# Nanobody changes at the J domain of Coxiella burnetii DnaJ

The target is the J domain of the chaperone protein DnaJ from Coxiella burnetii. The site spans helical surfaces and an adjoining loop, mixing charged and hydrophobic side chains.

Target sequence: DYYEVLGVNRNATEAEVKKAFRRLAMKYHPDRNPGDKDAEVKFKEAREAYEVLCDSRKRASYDQFG

Starting nanobody: EVQLVESGGGLVQAGGSLRLSCAASGSTSSAIFMGWYRQAPGKQRVVVASIGSDGSTFYSNSVKGRFTISRDNAKNTVYLQMNSLKPEDTAVYYCWLFSDNIRDYWGQGTQVTVSS

In silico complex, binder last:
Amino acid sequence: DYYEVLGVNRNATEAEVKKAFRRLAMKYHPDRNPGDKDAEVKFKEAREAYEVLCDSRKRASYDQFG
Amino acid sequence: EVQLVESGGGLVQAGGSLRLSCAASGSTSSAIFMGWYRQAPGKQRVVVASIGSDGSTFYSNSVKGRFTISRDNAKNTVYLQMNSLKPEDTAVYYCWLFSDNIRDYWGQGTQVTVSS
């Protein structure tokens, strides 16, 4: 669940989604965590969730089918 | 959109110092990280140093203790102070910005050549 990945409520605003992603990227970006496979996985998951939830069209589709 | 312009590269003897600058313009408030990568001839582009919007810094092991990254928020400019330079530091140095629109932005690169 993308909302759980970002740690935000299902009714989170775009600003809240962005803030959550920025926090996760600061923590897990692979270039700041070299060789850390757990950070790599967490960053990829956060990026995937954010790519869907930050775009109103993709978010609406995800909420309908996801 | 973000544009990055590097300056400060050049030829220096081993043991010398250089200071790189990278001026950012455009939608710079979206930046999560700014920093420097380098690419030596025949090698992959690799991270050198980065600074986060929270002020936190990261250095690759090969430059720790010799290089210092800093940021002037008023000028949207990031600096890389490079001390105790070695021939192994010879590379094209690229300014890098990672934004919250999940995009990497790169400068044109500035050549640093360290002669023995």

Numbering runs sequentially along each chain, without an antibody scheme. All structures are modelled, and every statement about binding is a prediction from those models, not a measurement. Each trial is compared with the baseline, the best design so far.

The binder's CDR1 initially meets target F21, R22, A25 and M26. CDR2 and the framework engage target D31 and R32, while CDR3 reaches from target H29 and F43 across to K18 and Y50.

## Trial 1: G52E

G52E in CDR2 is expected to hurt binding. The glycine only grazes target R32, and the variant has no reliable placement on the target. Although glutamate could pair with arginine, this position may lack room for a side chain.

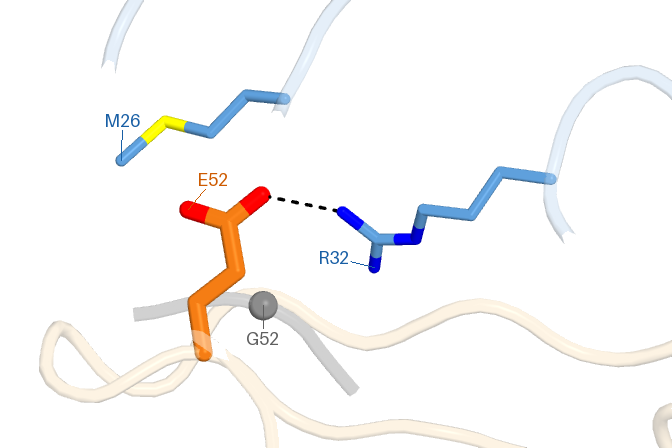
G52E is shown near target M26 and R32, with the old side chain gray, the new one orange and target residues blue. Here and below, any dashes link polar atoms that lie close in one sampled model; the discussion ignores those that don't recur across predictions.

## Trial 2: A31S, I51M and F98L

Together, A31S, I51M and F98L are expected to hurt. In the baseline, binder A31 makes a backbone hydrogen bond to target R22, I51 brushes R32, and F98 rests against H29 and F43. The variant's placement is uncertain. Losing the ring at 98 may matter, but no change is isolated.

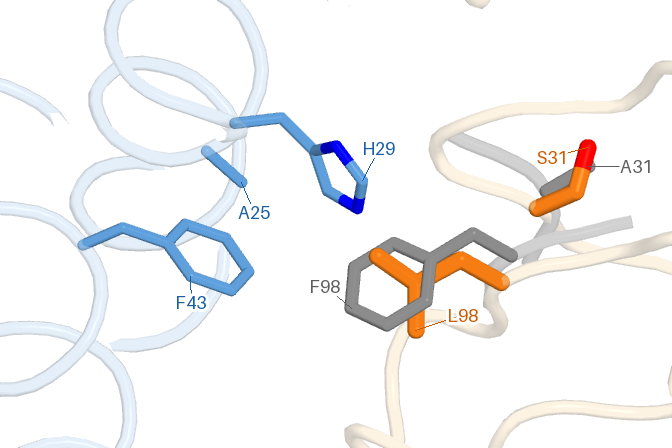
F98L and A31S are shown with target A25, H29 and F43.

## Trial 3: F98Y and I102L

F98Y and I102L, both in CDR3, are expected to help, and become part of the baseline. Tyrosine keeps the contact with target H29 and F43, and leucine, like isoleucine, lies against target F21, R47, Y50 and E51. The unchanged partners do not explain the gain, though either side chain may fit more closely.

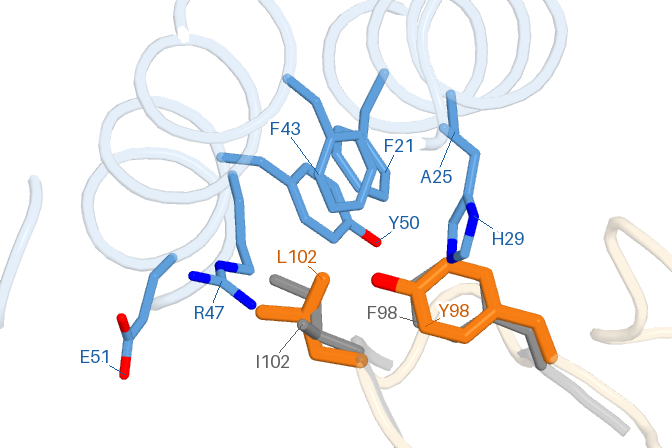
I102L and F98Y are shown with target F21, H29, F43, R47 and Y50.

## Trial 4: Y98Q and D100Y

Y98Q with D100Y is expected to hurt greatly. The pair removes the ring facing target H29 and F43, along with the aspartate that forms a salt bridge with target R22. No dependable pose emerges, and either loss could be responsible.

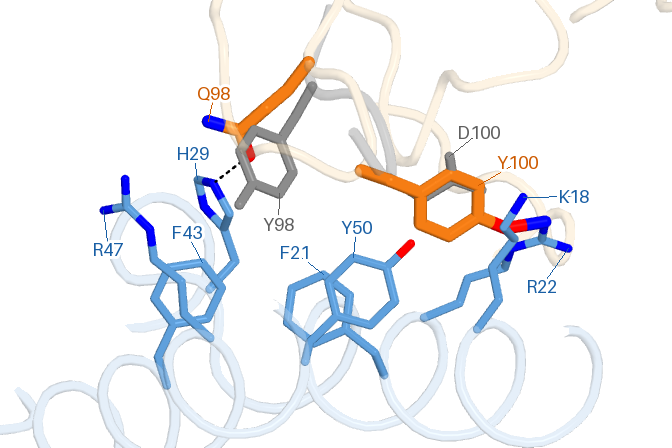
D100Y and Y98Q are shown with target K18, R22, H29, F43 and Y50.

## Trial 5: F58E and L102F

A large loss is expected from F58E and L102F. Binder F58, in CDR2, lies against target R32 and P34, while L102 sits by F21 and Y50. The variant cannot be placed with confidence. Glutamate might be repelled by target D31, or phenylalanine might crowd the leucine's site.

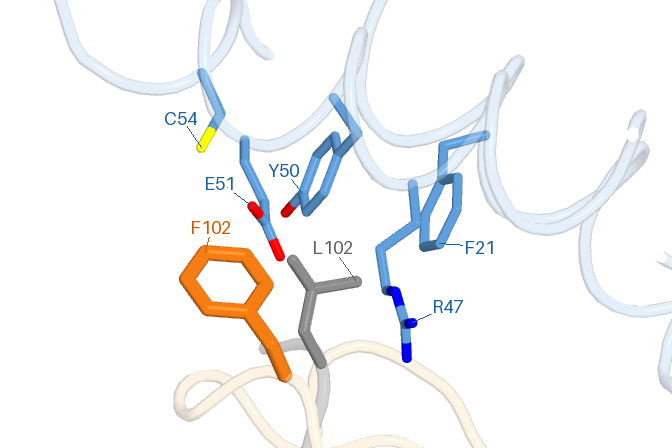
L102F is shown with target F21, R47, Y50, E51 and C54.

## Trial 6: S29D

S29D in CDR1 is expected to make no real difference, and the baseline stands. Both side chains only skim target R22, so the new charge apparently sits too far out to pair with it.

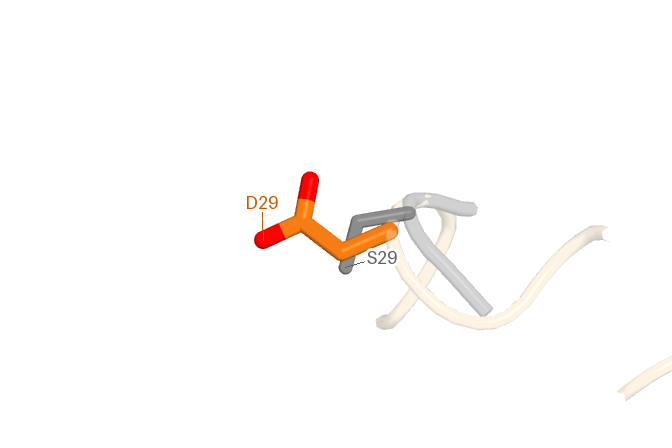
S29D is shown with no target residue close enough to draw.

## Trial 7: S30H, S53Q and D100E

The combination of S30H, S53Q and D100E is expected to hurt. Binder Q53 retains the hydrogen bond to target R22, and the longer E100 forms salt bridges with both K18 and R22. However, H30 loses consistent contact, and the backbone hydrogen bonds from binder 30 and 31 to R22 disappear. The added charge pairing seems not to compensate.

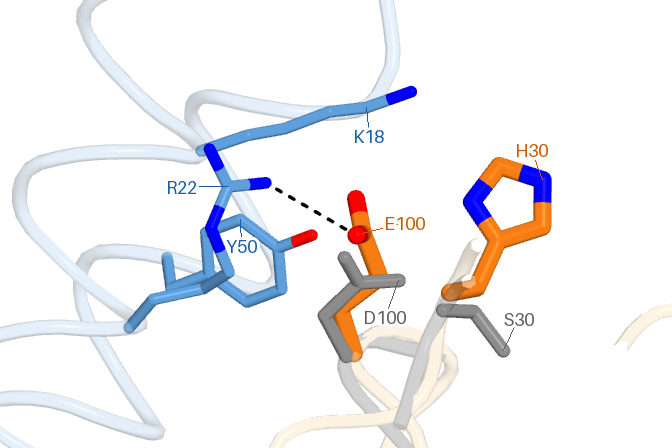
D100E and S30H are shown with target K18, R22 and Y50.

## Trial 8: F58K

F58K is expected to help and is carried forward. Phenylalanine offered only packing against target R32 and P34. Lysine still lies along R32 and adds hydrogen bonds to its backbone and to target N33, suggesting that this loop suits a long side chain with a donor at its tip. Elsewhere, binder W96 gains contact with target D31, while binder F33 loses A25 and M26.

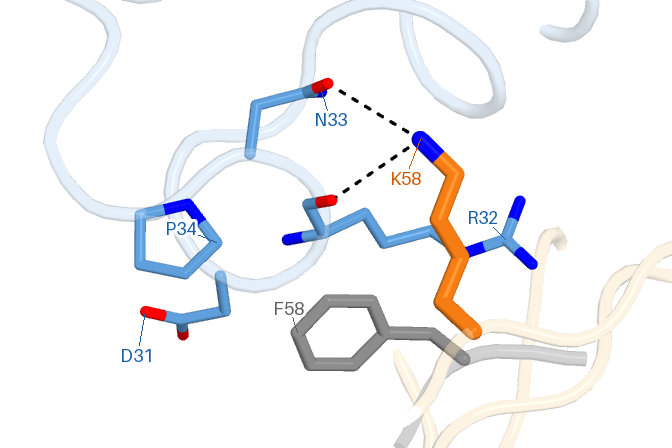
F58K is shown with target D31, R32, N33 and P34.

## Trial 9: S29D

On the new baseline, S29D is again expected to be neutral and is not kept. Aspartate, like serine, remains at the fringe of target R22.

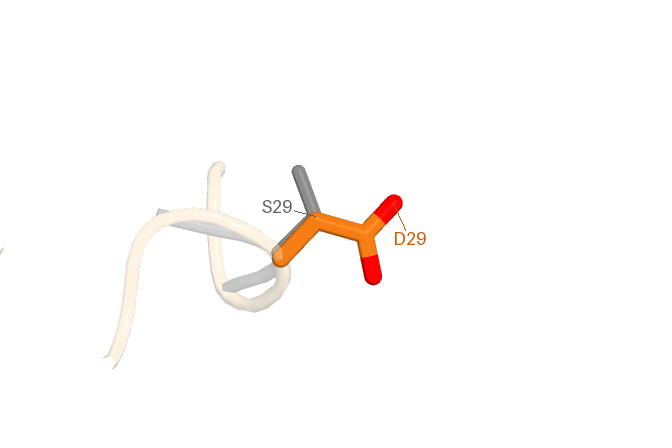
S29D is shown without target residues, as none lies near enough.

## Trial 10: F33L, S53A and R103N

F33L, S53A and R103N are together expected to help, and all join the baseline. Binder L33 keeps target H29 and R32 and regains M26, a plausible partner for an aliphatic side chain. Binder A53 gives up the hydrogen bond to target R22, and position 103 has no lasting contact before or after. Binder K58 also loses its bond to target N33, and W96 its contact with D31. Better packing at 33 may outweigh these losses, but credit cannot be assigned.

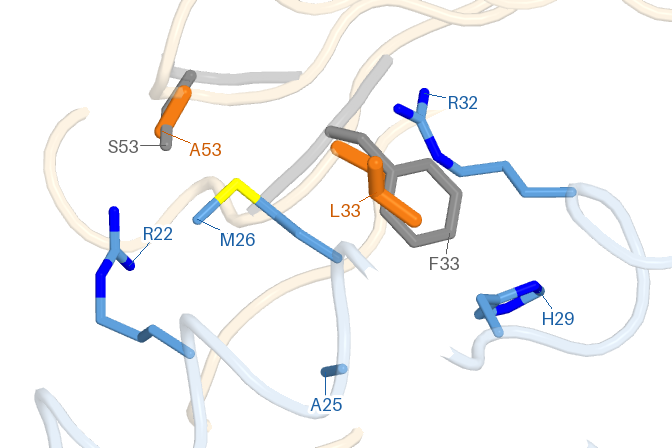
F33L and S53A are shown with target R22, A25, M26, H29 and R32.

## Trial 11: Y98W and D100Y

Y98W and D100Y are expected to hurt severely. Tryptophan extends its contacts to target F21 and A25, but Y100 trades the R22 salt bridge for a hydrogen bond and loses the backbone bond to target Y50. Binder S30 and A31 lose their bonds to R22, and I32 loses target A25. The bulkier residues may displace CDR1.

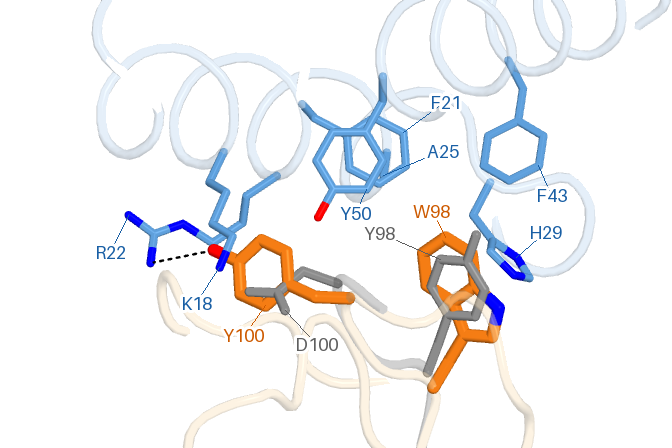
Y98W and D100Y are shown with target F21, R22, A25, H29, F43 and Y50.

## Trial 12: I32G, I51V and D100S

A steep decline is expected with I32G, I51V and D100S. Glycine removes the side chain covering target F21, R22, A25 and M26, and serine removes the charge facing R22. Position 51 had only slight contact with target R32. The pose is unresolved, plausibly because packing and charge pairing go together.

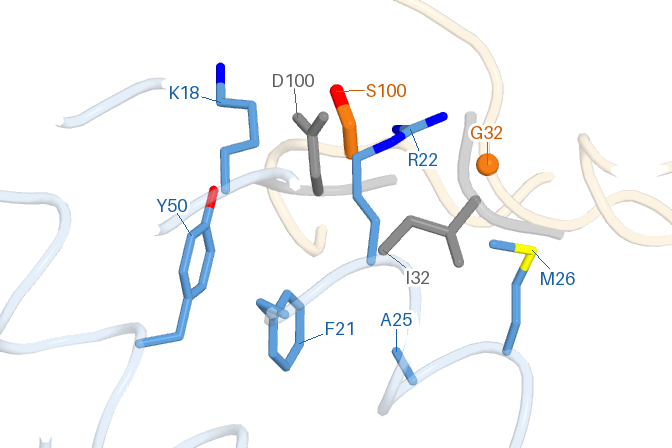
D100S and I32G are laid onto the earlier design's pose, with target K18, F21, R22, A25, M26 and Y50.

## Trial 13: D100K

D100K alone is expected to hurt greatly. The aspartate lies against target K18 and pairs with R22, whereas the lysine variant yields no trustworthy pose. Charge reversal probably turns attraction into repulsion, consistent with the poorer results of variants that neutralize this position.

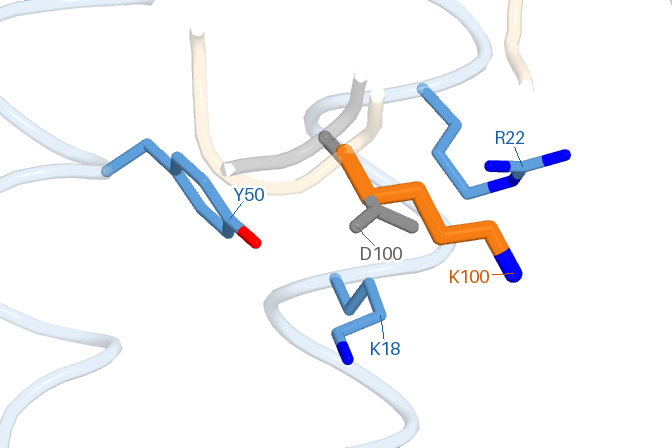
D100K is laid onto the earlier design's pose, with target K18, R22 and Y50.

## Trial 14: A31T

A31T in CDR1 is expected to hurt. The backbone hydrogen bond to target R22 survives, but binder D100 no longer packs against that arginine. The branched threonine may disturb the fit around R22, which would agree with, though not establish, a cost for serine in trial 2.

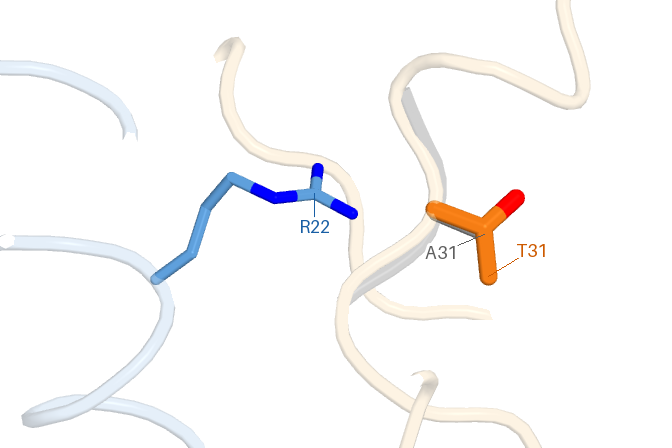
A31T is shown with target R22.

## Trial 15: L33H and Y98N

L33H paired with Y98N is expected to hurt badly. Both baseline residues touch target H29, with L33 also meeting M26 and R32, and Y98 meeting F43. No convincing pose is found, perhaps because the polar replacements cover this surface poorly.

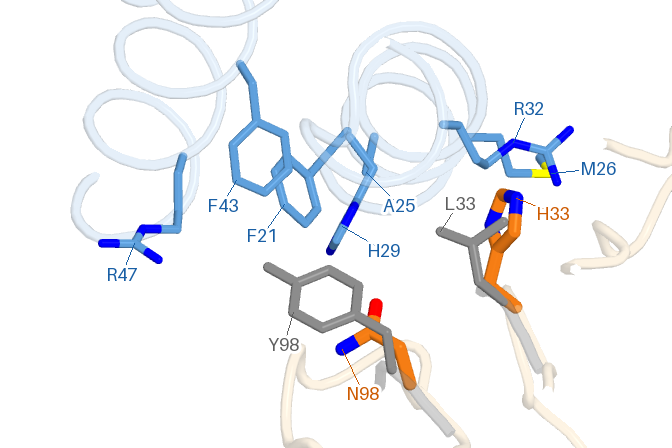
L33H and Y98N are laid onto the earlier design's pose, with target M26, H29, R32 and F43.

## Trial 16: S29D, I32L and W96T

S29D, I32L and W96T are expected to hurt heavily. Binder L32 keeps target R22 and M26 but loses F21 and A25. Binder T96 leaves target H29 and only brushes D31, while D29 drifts out of contact. Backbone bonds from binder S30 and A31 to R22, and from D100 to Y50, vanish. New contacts of binder V47 with target P34 and of L102 with R47 suggest a shifted pose. Since S29D was neutral alone, the other changes are the likelier causes.

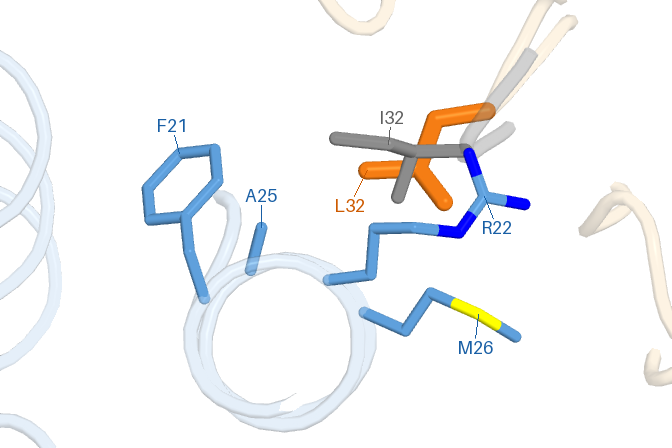
I32L is shown with target F21, R22, A25 and M26.

## Trial 17: I32K, I51D and D100L

I32K, I51D and D100L are expected to hurt substantially, and the modelled placement is unreliable. Lysine brings positive charge to the patch beside target R22, and leucine cannot form the salt bridge. Aspartate at 51, a position that barely reaches target R32, might also unsettle the nanobody's fold.

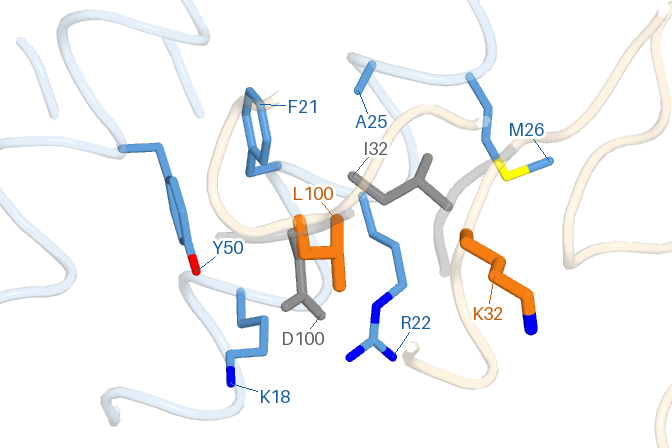
D100L and I32K are shown with target K18, F21, R22, A25, M26 and Y50.

## The final design

The best design is that of trial 10, carrying F33L, S53A, F58K, F98Y, I102L and R103N. It has a confidently modelled interface and is predicted to bind far better than the start.

Final nanobody: EVQLVESGGGLVQAGGSLRLSCAASGSTSSAILMGWYRQAPGKQRVVVASIGADGSTKYSNSVKGRFTISRDNAKNTVYLQMNSLKPEDTAVYYCWLYSDNLNDYWGQGTQVTVSS

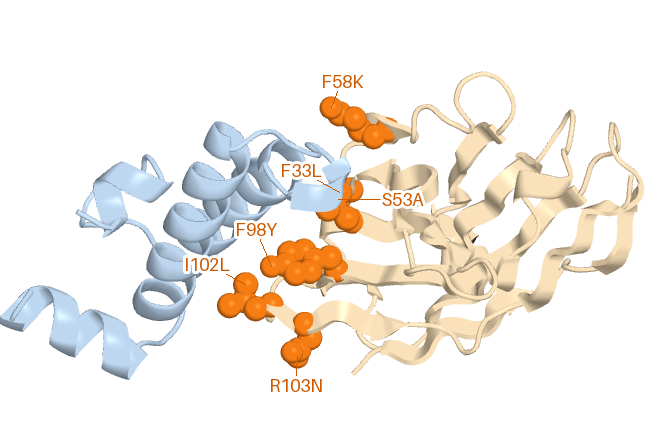
The final complex shows the target in pale blue, the binder in pale orange and side chains that differ from the start as orange spheres.

## What the target wants from a binder

The predictions favor surrounding target R22 with an aspartate at binder 100 and backbone hydrogen bonds from S30 and A31, keeping 31 small. They favor isoleucine at 32 over target F21, A25 and M26, leucine at 33 by M26 and H29, tryptophan at 96 and tyrosine at 98 against H29, and leucine at 102 beside F21 and Y50. Support for these packing residues comes from combined changes.

At the target loop, the models favor lysine at binder 58 reaching the R32 backbone, alongside the untested hydrogen bonds from binder S50 and S56 to R32 and from Y37 to D31. An acid at binder 29 adds nothing. They disfavor, on single changes, lysine at 100, threonine at 31 and glutamate at 52. Combined changes also argue against neutralizing 100, replacing I32, or shrinking or enlarging the ring at 98.